# Fitting a helical minibinder to a STAS-like domain

A site that mixes hydrocarbon with charge poses an awkward chemical problem. Burying nonpolar side chains is favorable, but any polar group buried with them loses its water and needs a new partner. The target here, a STAS-like domain-containing protein from Methanomicrobiales, presented such a site, with leucines and valines lying among arginines and glutamates on its helices and strands.

All structures and binding outcomes below were computed, and none was measured.

Target sequence: MNASPETGSTVIEVARVIGPRCVEEEDGRRLMALIRPVLLAGKEVELDFAGVESISVPFLAEAVGRLLEVVPLEEILRRLVVNHMTVRDVQALRYTLEHAGGARDDRDTPPPGYG

Starting binder: LRAEIERVRREVAEMGNDEEAEQIVDIIEELLERLEVEEDELARMRLRLAIQILLNGLRRRVRRARARQ

The predicted pose of the binder on its target:
């Protein structure tokens, strides 16, 4: 029963490697390019969002949404860790993945008048 | 998956002082509702990814809070 010879994780400080404003698709592609080889090598990767002031849907679509095209879901679920996301960051991630299916669906319209 | 989300929801509620974590649990539950009715495989994979990322973050957050008690 052989475990992987390396179990250490790679920590990517997103604010340092991308910047405090993660808003462009190209920035997302750069982040995915850092994540992909670590995951394909069978290693854990940790994304640290401390210091990131804003995250856009286009950025997340390229950094995370497209990752499923190149890494099996099961490996991502086992090895990708995300730290220090704010509620706003989480909402952007949710929105990204809900809309990555390509269909525009009005069933998720914000509730009118409920507080 | 659902049982895991319910467990994390209870753990967050027991912490009592983390409104952000409670909001994230709400988001996870909404994602689960979408997952339960989604039939497109790619969309399901993306929803599953979002749920697991957020659960892992919350579980770390709960563990850190418990270590301080």

The 69-residue binder met the target through its second and third helices. Each variant was made from the best design so far and compared with it. Replacements always refer to the binder, and target residues are identified as such.

## 1. I53A

Ile53, in the binder's third helix, lay against the target's Val82 and Leu93. Replacing it with alanine gave higher predicted affinity, and the change was kept.

Ala53 touched target Leu80 and Val82 and made a backbone-to-backbone hydrogen bond with Val82. The binder's Asn56 also gained hydrogen bonds to the target backbone at Leu77 and Leu80. The smaller side chain probably let the helix settle closer to the target's strand.

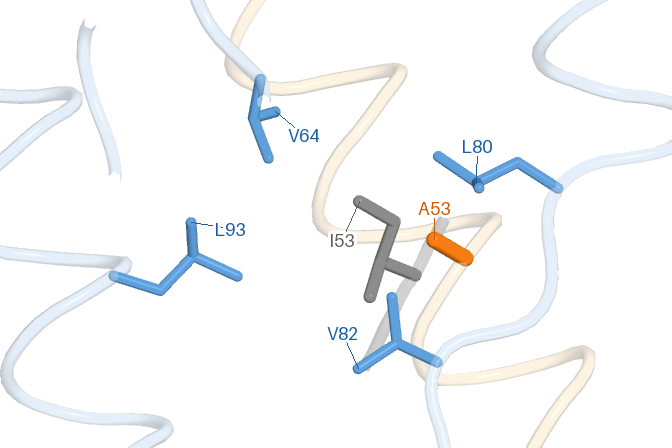
I53A beside target Val64, Leu80, Val82 and Leu93, with the old side chain gray, the new one orange and the target's residues blue. Only one of the repeated predictions is pictured each time, with dashes for its possible hydrogen bonds; only those that persist from model to model count as bonds in the text.

## 2. L31T, L47R and N56K

Leu31, in the second helix, touched target Arg94, while Leu47 in the third had no steady partner. Asn56 touched target Val81 besides making its backbone bonds. Predicted affinity was higher with the three replacements, and all were carried forward.

Thr31 stayed against Arg94, Arg47 formed a salt bridge with target Glu98, and Lys56 bonded to the target backbone at Leu77 and Arg78. The new charge pair was a plausible contributor, but no replacement was tested alone.

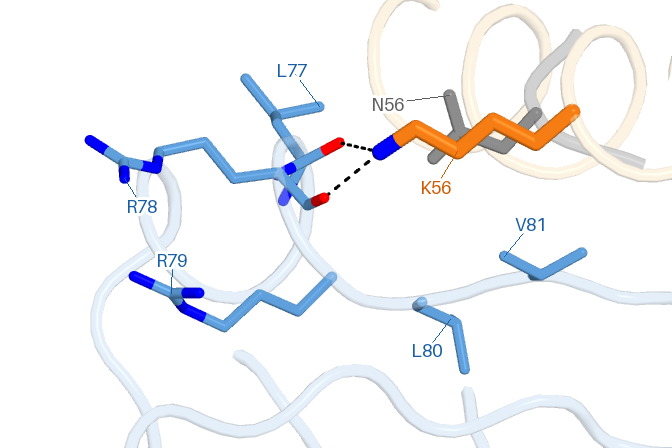
N56K with target Leu77, Arg78, Arg79, Leu80 and Val81.

## 3. Q52N and L54K

Gln52 rested on target Leu77, and Leu54 sat among target Val82, Val90 and Leu93. This variant had far lower predicted affinity and was dropped.

No reliable bound arrangement emerged. Putting lysine's charge into a nonpolar patch may have been costly, although the shortening at position 52 could also have mattered.

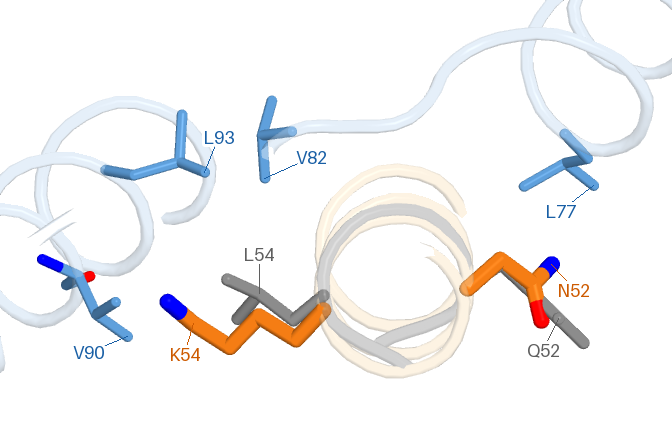
L54K and Q52N laid onto the earlier design's pose, with target Leu77, Val82, Val90 and Leu93.

## 4. R34D

Arg34, in the second helix, formed a salt bridge with target Glu98 but lay near the like-charged target Arg94. Reversing its charge left predicted affinity lower, so the arginine stayed.

Asp34 paired with Arg94 but now lay near Glu98. One attraction and one repulsion had been traded for another such pair, apparently on poorer terms in this design.

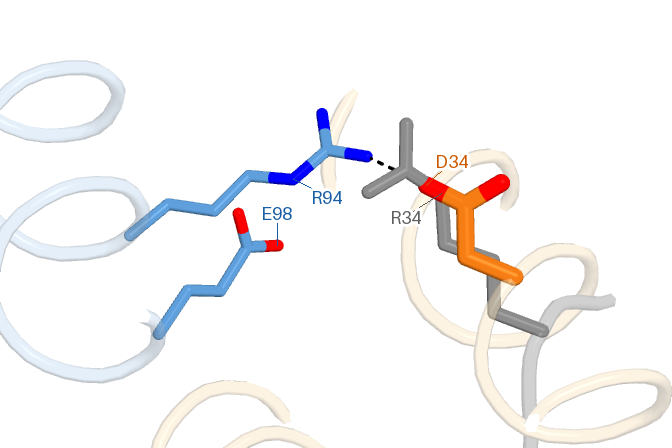
R34D with target Arg94 and Glu98.

## 5. I27M, L49I, L54W and R60L

Ile27 touched target Val90, Gln91 and Arg94, and Leu49 touched target Leu73, Ile76 and Leu97. Leu54 occupied its nonpolar patch, while Arg60 formed salt bridges with target Glu44 and Glu46. With all four replaced, predicted affinity was much lower, and none was kept.

The complex could not be modelled with confidence. Crowding by tryptophan and the loss of Arg60's charge were both possible causes.

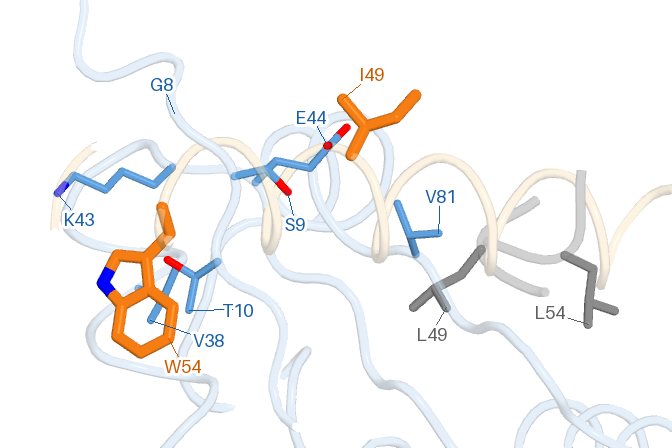
L54W and L49I laid onto the earlier design's pose, with target Gly8, Ser9, Thr10, Val38, Lys43, Glu44 and Val81.

## 6. A43L and A50F

Both alanines lay in the third helix, where Ala43 had no regular contact and Ala50 only grazed target Leu97. The larger side chains brought higher predicted affinity, making this the best design so far.

Leu43 reached target Glu98, and Phe50 spread across target Val90, Leu93, Arg94 and Leu97. The binder's Thr31 also gained a hydrogen bond to Arg94. The ring probably filled nonpolar space that alanine had left empty, though its share of the gain was not isolated.

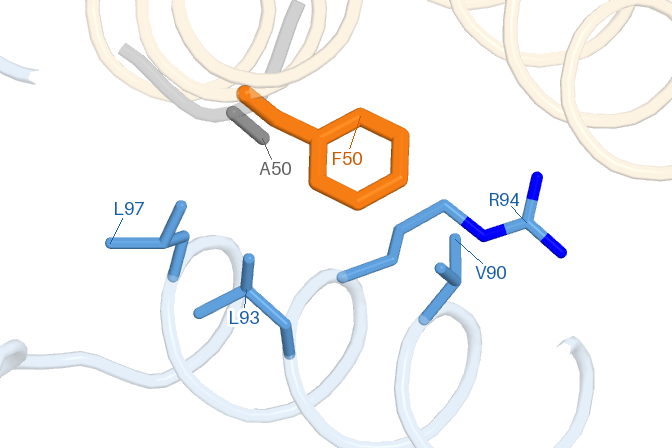
A50F with target Val90, Leu93, Arg94 and Leu97.

## 7. T31L, R47L and A53I

These replacements restored three starting residues. Thr31 had been hydrogen-bonded to target Arg94, Arg47 paired with target Glu98, and Ala53 bonded to the backbone of target Val82. Predicted affinity came out far lower, and the variant was discarded.

All those polar links disappeared, although Leu31 still touched Arg94 and Ile53 still touched Val82. The result agreed with variants 1 and 2, suggesting that extra hydrocarbon at these positions could not make up for well-placed polar bonds.

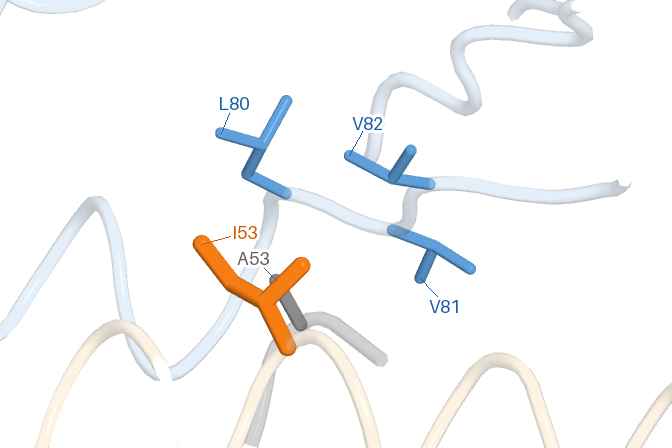
A53I with target Leu80, Val81 and Val82.

## 8. R34D

The charge reversal was repeated in the design carrying Leu43 and Phe50, where Arg34 still paired with target Glu98 near target Arg94. Predicted affinity was essentially unchanged, and Arg34 was retained.

Asp34 bridged to Arg94, this time without lying close to Glu98. However, the binder's Glu30 lost its own bridge to Arg94, and the binder's Arg47 came near that positive charge. Gains and losses may have cancelled.

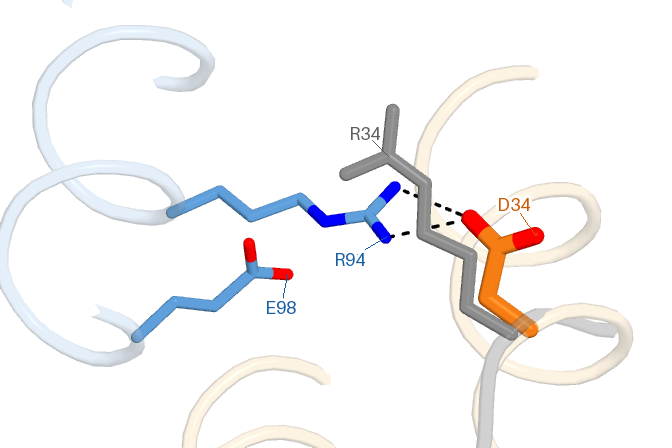
R34D in this design, with target Arg94 and Glu98.

## 9. I24T, I27V and R34D

All three positions lay in the second helix. Ile24 touched target Val90, Ile27 touched target Val90, Gln91 and Arg94, and Arg34 paired with target Glu98. Together the replacements gave higher predicted affinity and were adopted.

Thr24 only brushed the target, Val27 kept Val90 and Gln91, and Asp34 bridged to Arg94. The binder's Gly57 gained a backbone hydrogen bond to target Asn83. Since R34D alone had been neutral in this background, the smaller residues at 24 and 27 probably contributed, perhaps by letting the helices seat differently.

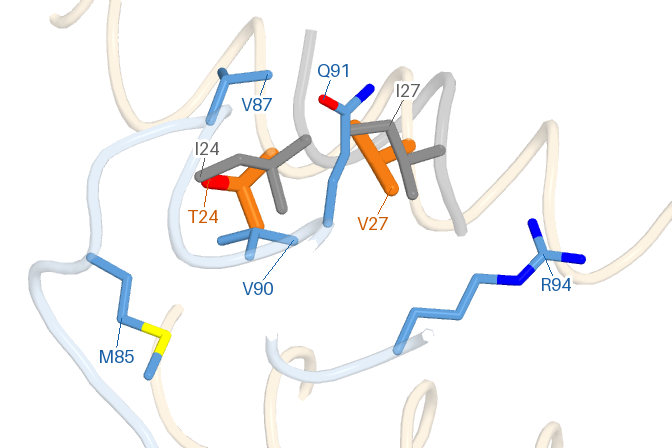
I27V and I24T with target Met85, Val87, Val90, Gln91 and Arg94.

## 10. I5V, M15V, V25G and E39S

Ile5 and Met15 lay in the first helix, Val25 in the second and Glu39 in a loop, none in steady contact with the target. Predicted affinity was higher for this variant, which became the best design so far.

The new residues made no steady contact either, though the binder's Glu20 gained a hydrogen bond to the backbone of target Met85. The contacts offered no clear explanation for the gain.

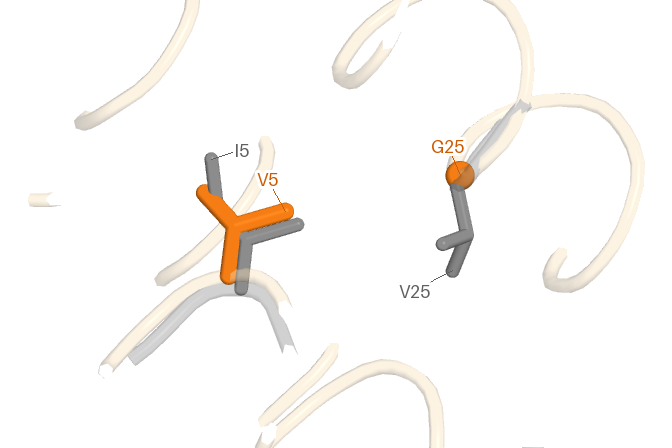
I5V and V25G, with no target residue close enough to be drawn.

## 11. E20Y, L43N, A53V and R64H

Glu20 lay against the target's loop at His84 and Met85, and Leu43 touched target Glu98 and Arg104. Ala53 sat against the target strand, and Arg64 paired with target Glu46. The set was rejected, with far lower predicted affinity.

Tyr20 bonded to the backbone of His84 instead of Met85, and Val53 kept the backbone bond to target Val82. Asn43 and His64 lost their partners, and the binder's Leu42 and Arg46 lost contact with target Ala103. Loosening near the start of the third helix may have contributed.

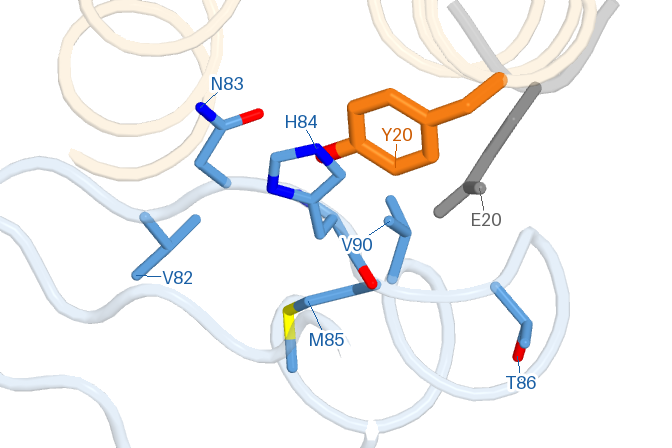
E20Y with target Val82, Asn83, His84, Met85, Thr86 and Val90.

## 12. E20L and G57Y

Glu20 hydrogen-bonded to the backbone of target Met85, and Gly57 used its own backbone to bond to target Asn83. Predicted affinity was much lower after these replacements, and neither was kept.

The modelling found no dependable placement for the binder. Leucine's side chain cannot hydrogen-bond, and tyrosine may not have fitted where glycine approached so closely.

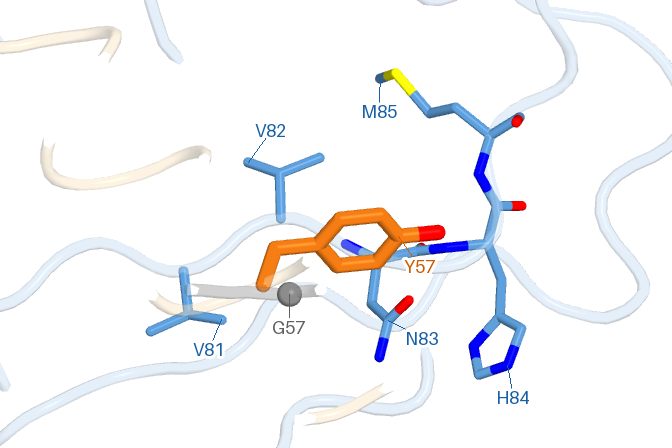
G57Y laid onto the earlier design's pose, with target Val81, Val82, Asn83, His84 and Met85.

## 13. R64K

Arg64, late in the third helix, formed a salt bridge with target Glu46. Lysine left predicted affinity about the same and was not adopted.

Lys64 had no steady partner, and the binder's Glu20 lost its bond to target Met85. Neither link seemed essential here.

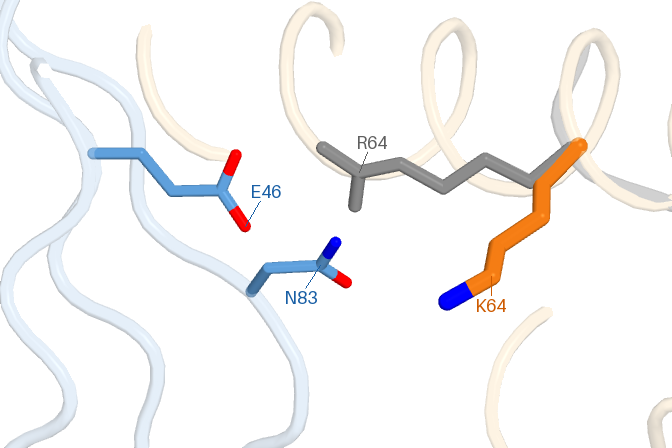
R64K with target Glu46 and Asn83.

## 14. E20V and V27L

Glu20 touched target His84 and Met85, while Val27 touched target Val90 and Gln91. Far lower predicted affinity ruled this pair out.

Val20 made only glancing contact, and Leu27 additionally reached target Val87. The binder's Arg61 lost its contacts with target Asn83 and His84. Either replacement might have disturbed the fit along that loop.

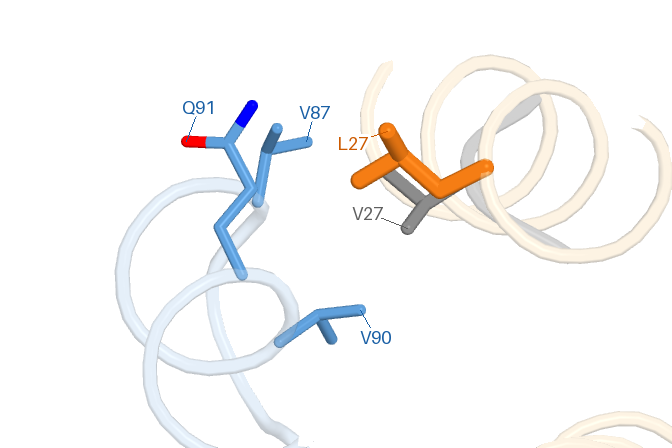
V27L with target Val87, Val90 and Gln91.

## 15. L43D, F50M, A53R and R64N

Leu43 touched target Glu98 and Arg104, and Phe50 covered the patch around target Leu93. Ala53 lay against target Leu80, and Arg64 paired with target Glu46. Predicted affinity was far lower, so the best design so far stood.

No trustworthy complex was obtained. Arginine was probably too large for position 53, but losing the ring or placing aspartate near Glu98 could also have hurt.

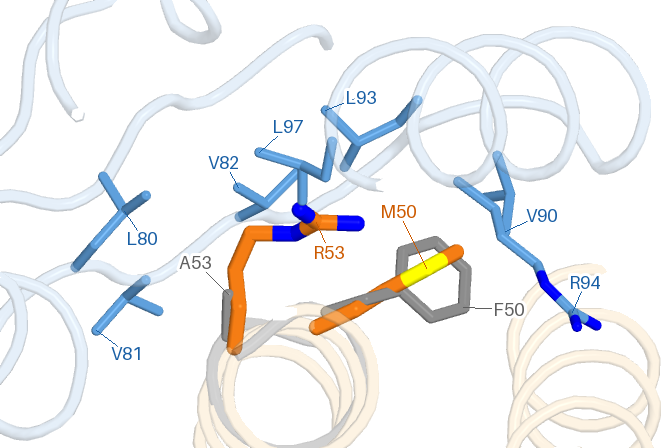
F50M and A53R laid onto the earlier design's pose, with target Leu80, Val81, Val82, Val90, Leu93, Arg94 and Leu97.

## 16. L54E

Leu54 lay against target Val82 and Val90. With glutamate there, predicted affinity was lower, and leucine was retained.

Glu54 touched the same valines, but neither could offer its charge a partner. The likely cost was stripping water from the carboxylate, which echoed the suspicion about lysine in variant 3.

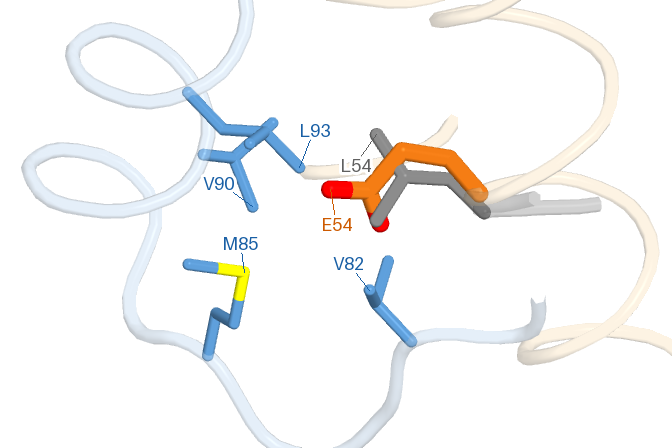
L54E with target Val82, Met85, Val90 and Leu93.

## 17. K56A, G57K, R60E and R64Y

Lys56 bonded to the target backbone at Leu77 and Arg78, and Gly57 bonded to target Asn83. Arg60 paired with target Glu44 and Glu46, and Arg64 with Glu46. Replacing all four gave much lower predicted affinity, and the variant was set aside.

Its bound position was too uncertain to interpret. Glu60 would have faced the target's acidic residues, making repulsion one plausible cause among several.

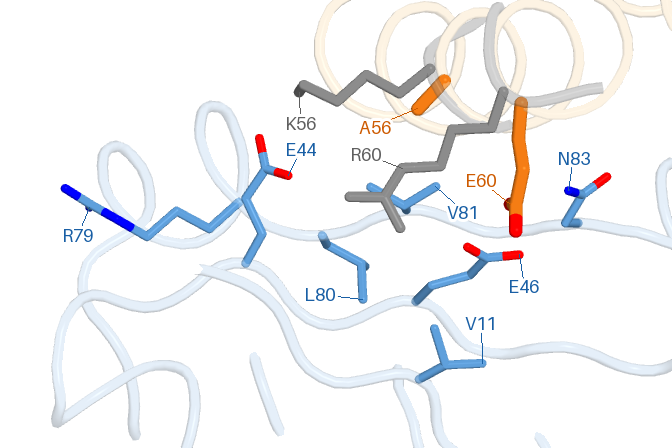
R60E and K56A laid onto the earlier design's pose, with target Val11, Glu44, Glu46, Arg79, Leu80, Val81 and Asn83.

## What the target wants from a binder

The overall best was variant 10, which combined the replacements from variants 1, 2, 6, 9 and 10. Its interface was confidently modelled, and its predicted affinity was far higher than that of the starting design.

Final binder: LRAEVERVRREVAEVGNDEEAEQTGDVIEETLEDLEVESDELLRMRRRLFIQALLKGLRRRVRRARARQ

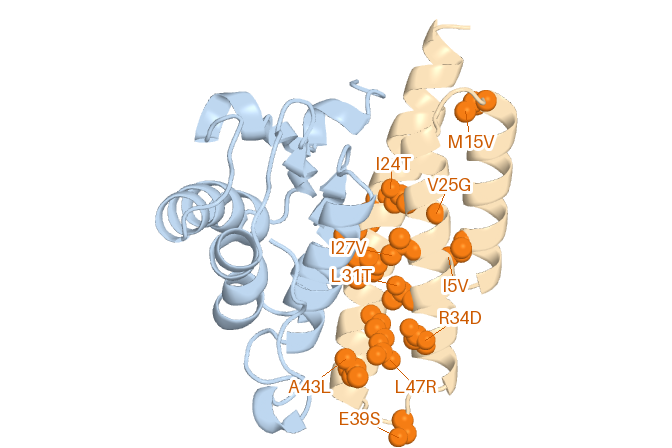
The whole final complex, with the target pale blue, the binder pale orange and the side chains that differ from the start shown as orange spheres.

The predictions favored a nonpolar center on the binder's third helix. Leu49, Phe50 and Leu54 covered the target's Ile76, Val82, Val90, Leu93 and Leu97, while the small Ala53 and Gly57 brought the binder's backbone up to target Val82 and Asn83. Alanine at 53 and leucine at 54 had the most direct support, since each was compared in a single replacement.

Around that center, the favored design matched polar groups to partners. The binder's Arg47 met target Glu98, Arg60 met target Glu44 and Glu46, and Arg46 and Lys56 bonded to the target backbone. Leu43 added packing near the start of the helix. On the second helix, Glu20 lay along the target loop, Thr24 and Val27 were compact, and Thr31 and Asp34 engaged target Arg94, although the effect of Asp34 depended on its background.

The predictions argued against charge at position 54 and bulk at 53. Less directly, because these changes came in groups, they also disfavored large residues at 57, replacing Glu20 or Leu43, and removing the positive charge at 60.